Side-chain changes in a minibinder against a GAF domain-containing protein

The target is a GAF domain-containing protein.

Target sequence: MMEHGQHGDFDRLHDMIAGSEDLKGVLDGVAGFAARALSRSTGERIECAVTLRRRRRSATIAGSSDDAVLLDRIEQALGEGPCVEALKVGHSVVLSDASADPCWPRYSESLLQAGCRSAMGVPLTLGDQAGAVLNFLAPVTGAFTRDAIADAEAFADMASRILRLAIRIAGADQLAEVYRRGKTPR

Starting binder sequence: MMERLKRLLERLRRMRERASGDDAEKLRRIIRMVESFMNSDEGRNEQFMRMFIAILAVFIEDFEAEN

Modelled complex:
């Protein structure tokens, strides 16, 4: 049996999700920490967005900046890109060079227009009713080395655990509201 | 807040000492993320600190329950 000396921290998370804080705030926090963690480890200005999928529909629900949210929404609207693929295959997918990518030409064009040259989708495990992916965006080619991918995946494990708990605490109504916010305005 | 984060970091280090393989590598990376956060401007922001402590506490509880 594990020690329960951290009841204060769990109580604060529960109050944050069930009370005046909402699930979107937790998701924005996760995206922000992911972006900062990878920026520190890579030395590049990394941005991050979070896409939530329910019943085969996806919506960008959080991000480290407005630009990250916009680019992720463009990816979901196009139906192509590393995050779309990561949700399908269940593992990380890297777009190393937007100027030379044969797989997703329309998404790659959008990346270049926004000043981004590489991207990575890292899936989160949220259970059988929902999925999510972290969309990392970088201003240089090849930013997502093997070491950067491993860092992102370690963070994704932490993010998955807190998001599973946050969704359980929030319940179906708050989850539906987060999804609606991510799609509005269309 | 810093004292709580330091205690969680010590717990992570003990978990890493007992872990092997992929678990040990994951814990090593998480420990480095915590150390980097502590030395960053974000580590001086109380709201970011509270959120990161919550993320770590949930991870530690779940990880130890699995192992």
């Amino acid at each position: 049996m594990m020690e329960h000396g951290q009841h204060g921290d769990f109580d604060r998370l529960h109050d944050m999700i069930a009370g005046s804080e909402d699930l979107k705030g937790v998701l924005d926090g996760v995206a922000g920490f992911a972006a900062r963690a990878l920026s520190r480890s890579t030395g590049e200005r990394i941005e991050c967005a979070v896409t939530l999928r329910r019943r085969r529909r996806s919506a960008t629900i959080a991000g480290s900046s407005d630009d990250a949210v916009l680019l992720d929404r463009i990816e979901q609207a196009l139906g192509e890109g590393p995050c779309v693929e990561a949700l399908k295959v269940g593992h990380s997918v890297v777009l190393s060079d937007a100027s030379a990518d044969p797989c997703w030409p329309r998404y790659s064009e959008s990346l270049l227009q926004a000043g981004c040259r590489s991207a990575m989708g890292v899936p989160l495990t949220l259970g059988d009713q929902a999925g999510a992916v972290l969309n990392f965006l970088a201003p240089v080619t090849g930013a997502f080395t093997r070491d950067a991918i491993a860092d992102a995946e370690a963070f994704a494990d932490m993010a998955s655990r807190i998001l599973r708990l946050a969704i359980r605490i929030a319940g179906a109504d708050q989850l539906a509201e987060v999804y609606r916010r991510g799609k509005t305005p269309r | 807040m810093m004292e709580r984060l330091k205690r969680l970091l010590e717990r992570l280090r003990r978990m890493r000492e007992r872990a092997s393989g992929d678990d040990a590598e994951k814990l090593r990376r998480i420990i480095r993320m915590v150390e980097s956060f502590m030395n960053s401007d974000e580590g001086r922001n109380e709201q970011f600190m509270r959120m990161f402590i919550a993320i770590l506490a949930v991870f530690i509880e779940d990880f130890e329950a699995e192992n």

All structures and binding effects described here are computed, and would have to be confirmed by experiment.

1. In the Ile55Leu design, predicted binding is weaker than in the starting binder, which remains the current lead. Ile55, on the binder's third helix, rests against target Phe33, Met158 and Ile162, whereas leucine reaches only Ile162. The two side chains are equal in size but branch differently, so the loss probably reflects a poorer fit among the present neighbours.

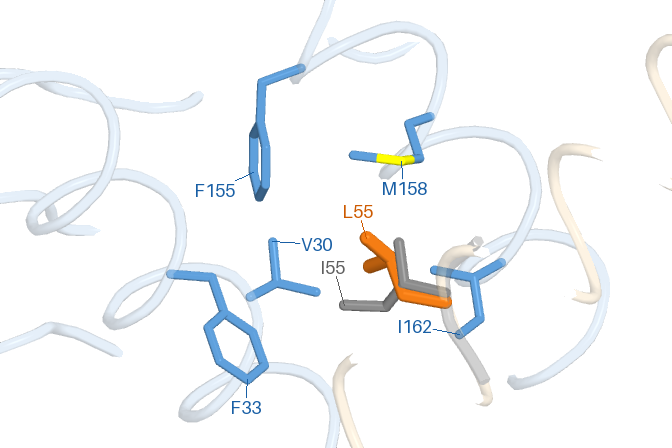
Ile55Leu, with the old side chain in gray, the new one in orange, and target residues including Phe33, Met158 and Ile162 in blue. Throughout, dashed lines are the polar contacts of just the one model drawn; a bond that most other predictions lack is treated as absent in the text.

2. Asp62Trp is expected to weaken binding greatly and is dropped. Asp62, late in the binder's third helix, lies against target Arg161. Tryptophan removes a complementary charge and adds considerable bulk, but the variant cannot be placed reliably on the target, so the cause is uncertain.

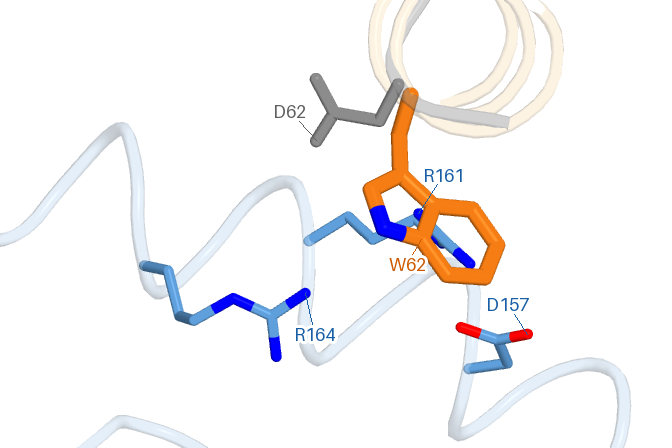
Asp62Trp laid onto the earlier design's pose, with target Asp157, Arg161 and Arg164.

3. After Val58Arg and Asp62Thr, computed binding is sharply reduced, and neither change is kept. Binder Val58 sits among target Phe10, Arg161, Ile162 and Leu165. Arginine retains these neighbours but brings a positive charge into a largely nonpolar site, close to target Arg168. Binder Thr62 hydrogen-bonds to target Arg161 without offsetting its charge. Either change could account for the loss.

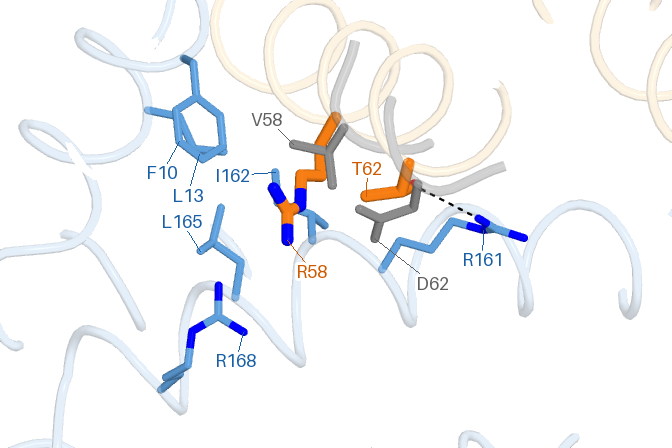
Val58Arg and Asp62Thr among target residues including Phe10, Arg161, Leu165 and Arg168.

4. In the Phe52Leu design, the modelled association is stronger, and this becomes the current lead. Both side chains touch target Phe33 from the third helix. The difference appears on the second helix, where binder Phe37 gains contact with target Arg36, Ala37 and Arg40. The smaller leucine may let that neighbouring surface settle closer.

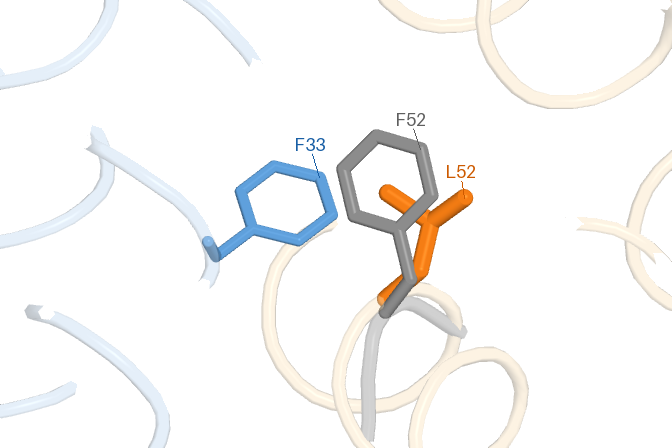
Phe52Leu beside target Phe33.

5. Asp22Lys is expected to leave binding about as it is, and the current lead stands. Neither residue at this position on the binder's second helix makes lasting contact with the target, which probably explains why even a charge reversal matters little.

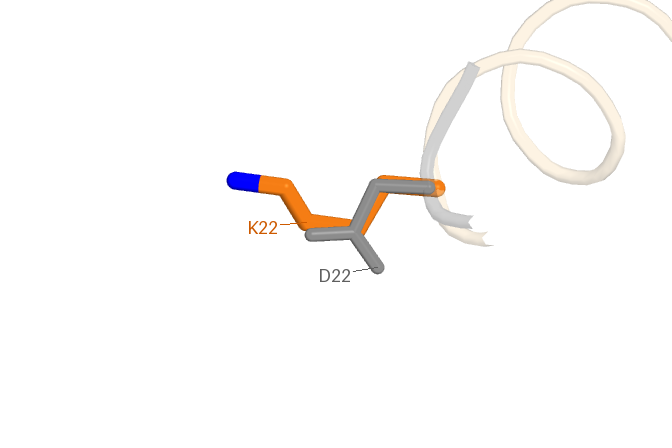
Asp22Lys, with no target residue near enough to be drawn.

6. After Met33Asp and Ser36Ala, predicted binding falls steeply, and the pair is discarded. On the binder's second helix, Met33 nestles against target Ala37 and Phe155, while Ser36 only grazes target Arg40. The variant docks differently, with Asp33 forming a salt bridge to target Arg168 and Ala36 lacking a stable partner. The cost of burying a carboxylate in the methionine's nonpolar site is a plausible cause, although the two changes are not separated.

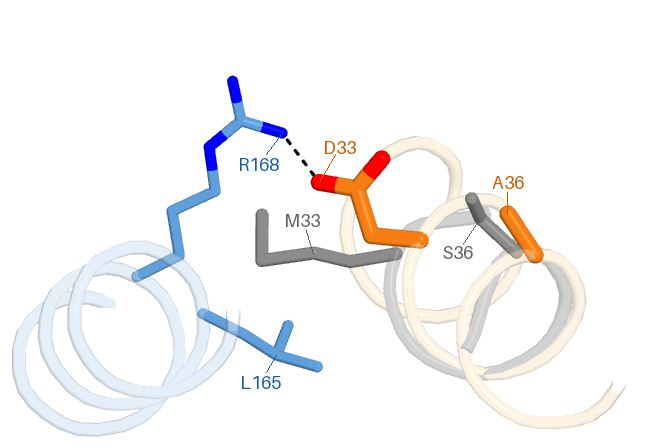
Met33Asp and Ser36Ala, with the old binder laid onto the new pose, and target Leu165 and Arg168.

7. In the design with Met51Phe and Glu61Thr, predicted binding is stronger than in the current lead, and both changes are carried forward. Binder Met51 touches target Met16, whereas the phenylalanine lies over target Gly29, Val30 and Phe33. Glycine leaves a hollow on a helix surface that may suit a flat ring. Binder Thr61 gives up the glutamate's hydrogen bond to target Gln6 and its contact with Phe10, and binder Ile55 exchanges target Phe33 for Phe155. The new packing suggests an explanation, but the gain belongs to the pair.

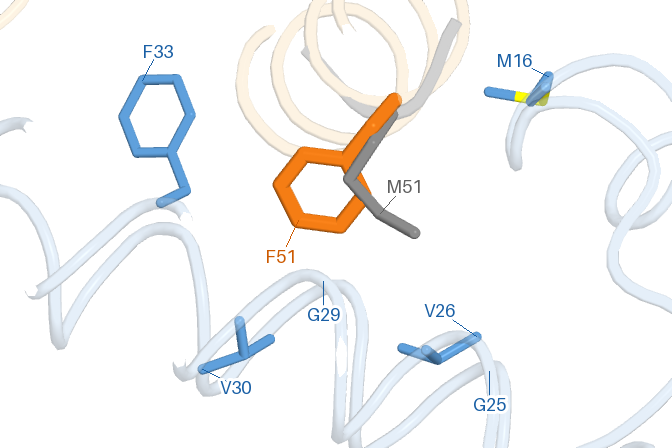
Met51Phe with target residues including Met16, Gly29, Val30 and Phe33.

8. Phe48Glu with Ile55Leu is expected to improve binding, and the design becomes the current lead. Binder Phe48 merely brushes target Phe33, while glutamate forms a salt bridge with target Arg36. Binder Leu55 now retains all the isoleucine's partners, target Phe155, Met158 and Ile162. The same change sheds contacts in design 1, so the altered neighbours at binder positions 48, 51 and 52 may help it fit. Whether leucine contributes or is simply tolerated is unresolved.

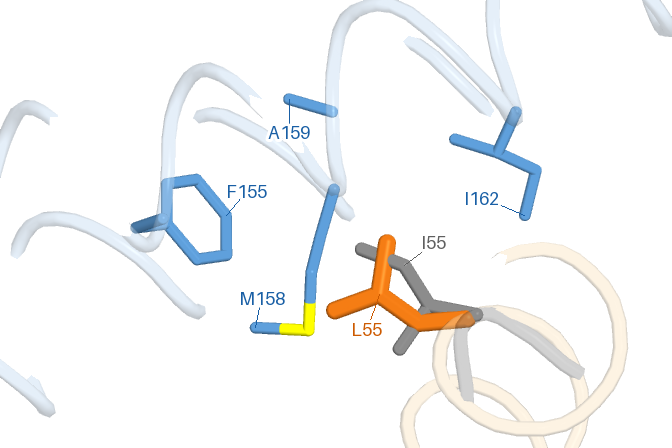
Ile55Leu with target Phe155, Met158, Ala159 and Ile162.

9. After Arg4Leu and Glu42Lys, computed binding is essentially unchanged, and neither is adopted. On the binder's first helix, Leu4 still touches target Asp9, but loses both the salt bridge to it and the like-charge approach to target Arg12. In the loop, Lys42 abandons the glutamate's contacts with target Arg36 and Arg40. New salt bridges from binder Arg7 and Arg14 to target Asp9 and Glu3, respectively, may compensate.

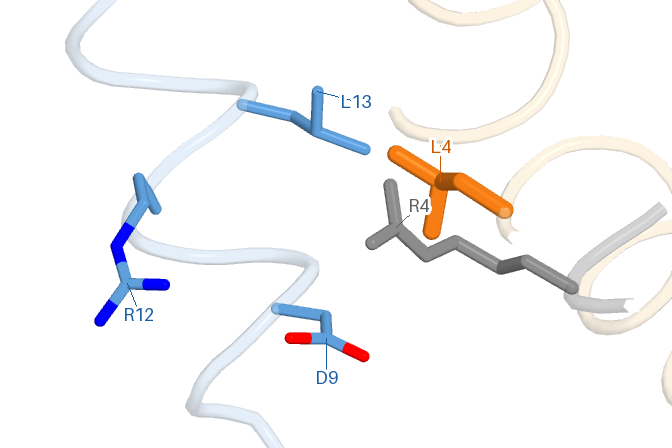
Arg4Leu with target Asp9, Arg12 and Leu13.

10. In the design with Arg4Gln and Asp62Tyr, modelled binding is about as strong as in the current lead, which is retained. Binder Gln4 disengages from target Asp9. Binder Tyr62 loses the salt bridge to target Arg161 but lies against that residue and Phe10, so added packing may balance the lost charge pairs. Despite the result with tryptophan, position 62 can apparently accommodate a ring in this setting.

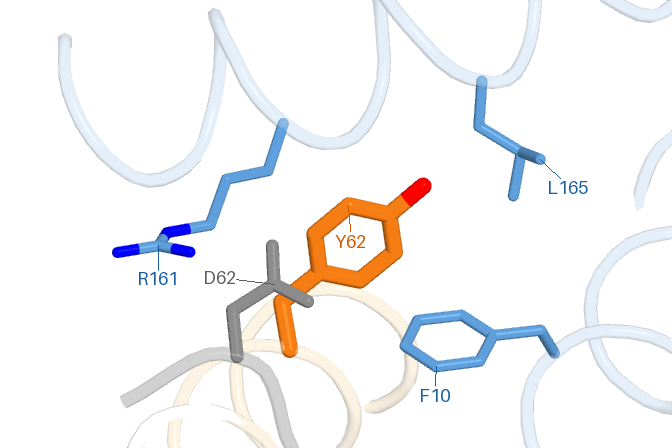
Asp62Tyr with target Phe10, Arg161 and Leu165.

11. Met33Lys with Phe59Trp is expected to weaken binding severely, and both are dropped. In the current lead, Met33 meets target Phe33, Ala37 and Phe155, and Phe59 rests on target Met158 and Arg161. No dependable arrangement emerges for the variant. A buried charge at one position and crowding at the other are both possible, but there are no contacts to decide the matter.

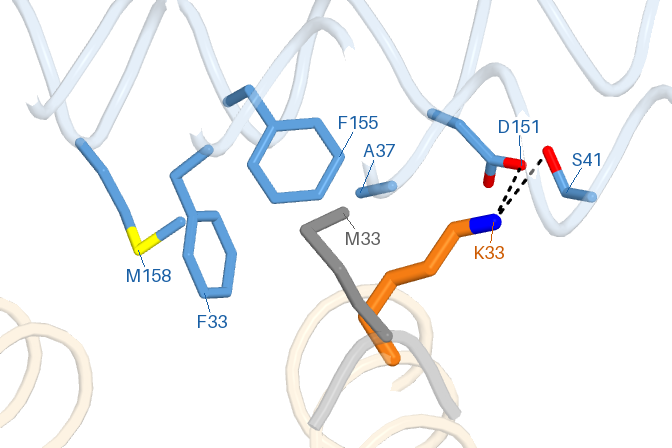
Met33Lys with target residues including Phe33, Ala37, Asp151 and Phe155.

12. After Phe37Val and Leu55Tyr, predicted binding is reduced, and the current lead stays. Binder Val37 keeps contact with target Phe33 and adds Arg36 and Ala37. Binder Tyr55 hydrogen-bonds to the backbone of target Val26 and Val30, but leaves Phe155 and Met158, while binder Phe51 loses target Val30. The new hydrogen bonds may not repay the disturbed nonpolar packing, though the valine could share responsibility.

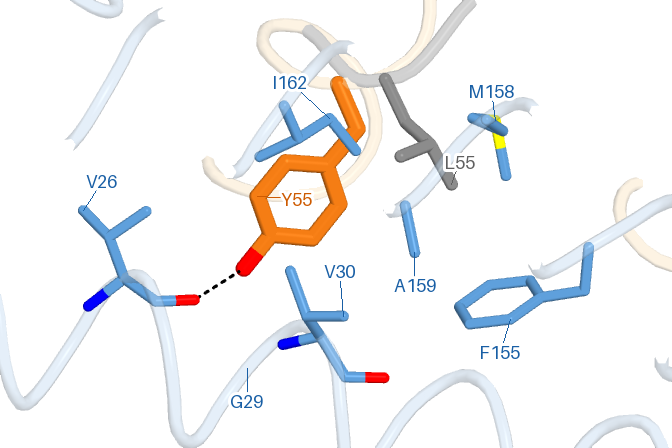
Leu55Tyr with target residues including Val26, Val30, Phe155 and Met158.

13. In the Glu42Pro design, computed binding roughly matches that of the current lead, and the change is not kept. Proline forfeits the loop's contact with target Arg36 and its salt bridge to Arg40, while binder Glu48 settles against target Phe33 and Arg36. As in design 9, the loop's salt bridge appears dispensable.

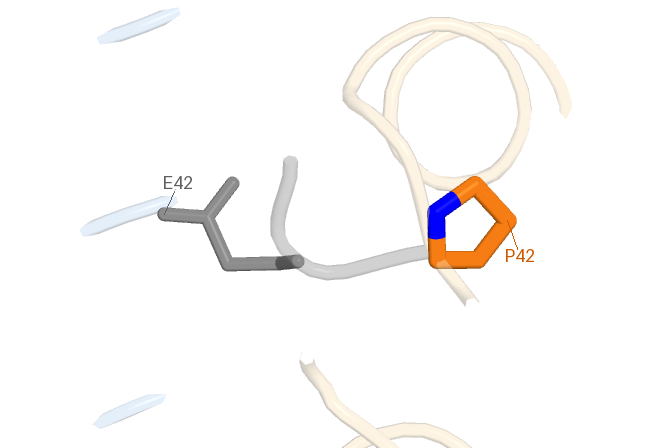
Glu42Pro, with the old binder laid onto the new pose and no target residue near enough to be drawn.

14. Arg29Asn with Glu42Gln is expected to weaken binding, and the pair is set aside. Arg29, on the binder's second helix, forms salt bridges with target Asp147 and Asp151 and a hydrogen bond to the Asp147 backbone. The shorter, neutral asparagine keeps only the contact with target Ala150. Binder Gln42 replaces the salt bridge to target Arg40 with a hydrogen bond. Because position 42 tolerates other changes, losing the arginine is the likelier cause, though it is not tested alone.

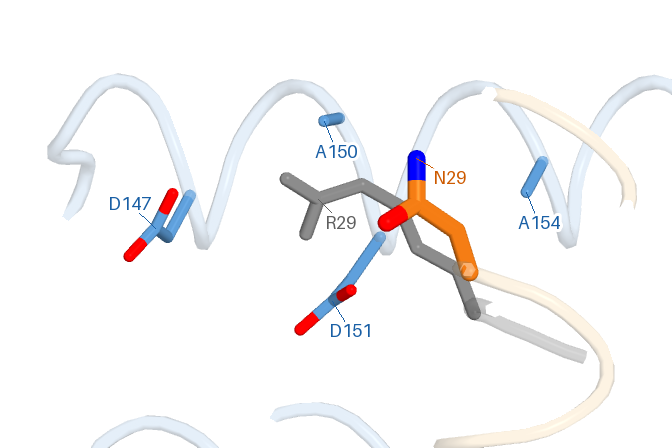
Arg29Asn with target Asp147, Ala150, Asp151 and Ala154.

15. After Asn39Glu and Gln47Ala, predicted binding is about the same, and neither is carried forward. These positions, on the binder's second and third helices, have no persistent target partner before or after, which is consistent with the neutral outcome.

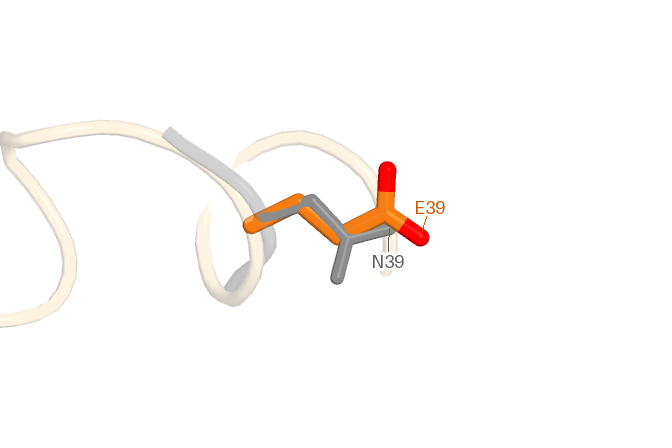
Asn39Glu, with no target residue near enough to be drawn.

16. In the Phe37Asp design, modelled binding is about as strong as in the current lead, which is retained. Binder Asp37 still touches target Phe33 and gains salt bridges to Arg36 and Arg40. However, binder Ser36 and Glu42 both lose their hold on target Arg40, and binder Arg44 comes near the like-charged target Arg36. The new pairs seem to replace existing interactions with little net benefit.

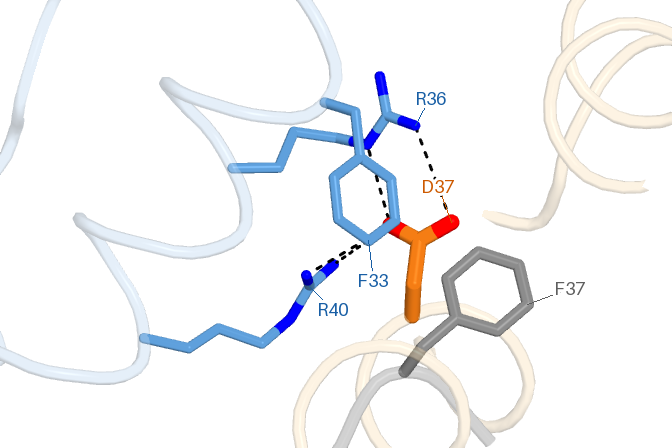
Phe37Asp with target Phe33, Arg36 and Arg40.

The best overall is design 8, which carries Phe48Glu, Met51Phe, Phe52Leu, Ile55Leu and Glu61Thr. It is predicted to bind far better than the starting binder, and its interface is modelled with confidence.

Final binder sequence: MMERLKRLLERLRRMRERASGDDAEKLRRIIRMVESFMNSDEGRNEQEMRFLIALLAVFITDFEAEN

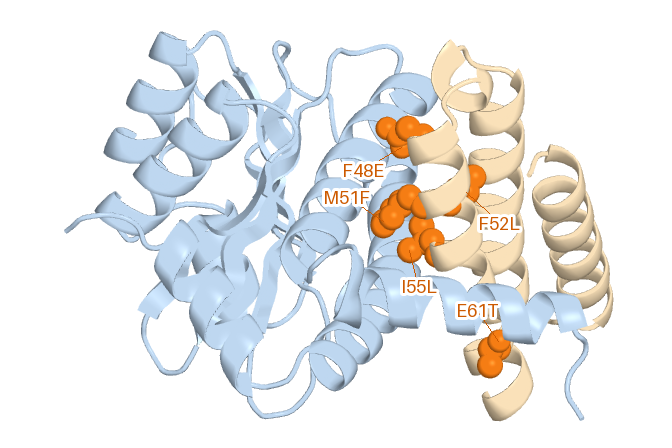
The final complex, with the target in pale blue, the binder in pale orange, and side chains that differ from the start as orange spheres.

The predictions favor a closely fitted nonpolar core on the binder's second and third helices. Binder Met33 covers target Phe33, Ala37 and Phe155, a ring at position 51 lies over target Gly29, and leucine suits position 52 better than phenylalanine, the only gain traced to a single change. Position 55 calls for an aliphatic side chain, matched to its neighbours, that reaches target Phe155, Met158 and Ile162. Binder Val58 and Phe59 extend this surface toward target Phe10, Arg161 and Leu165.

Around the core, the predictions favor complementary charges: binder Arg29 against target Asp147 and Asp151, Glu48 against target Arg36, and Asp62 against target Arg161, although tyrosine also appears acceptable there. Binder positions 4, 22, 39, 42 and 47 seem permissive. The changes to avoid, mostly inferred from paired substitutions, are charged residues at binder positions 33 and 58, tyrosine at 55, tryptophan at 62 and perhaps 59, and the loss of Arg29.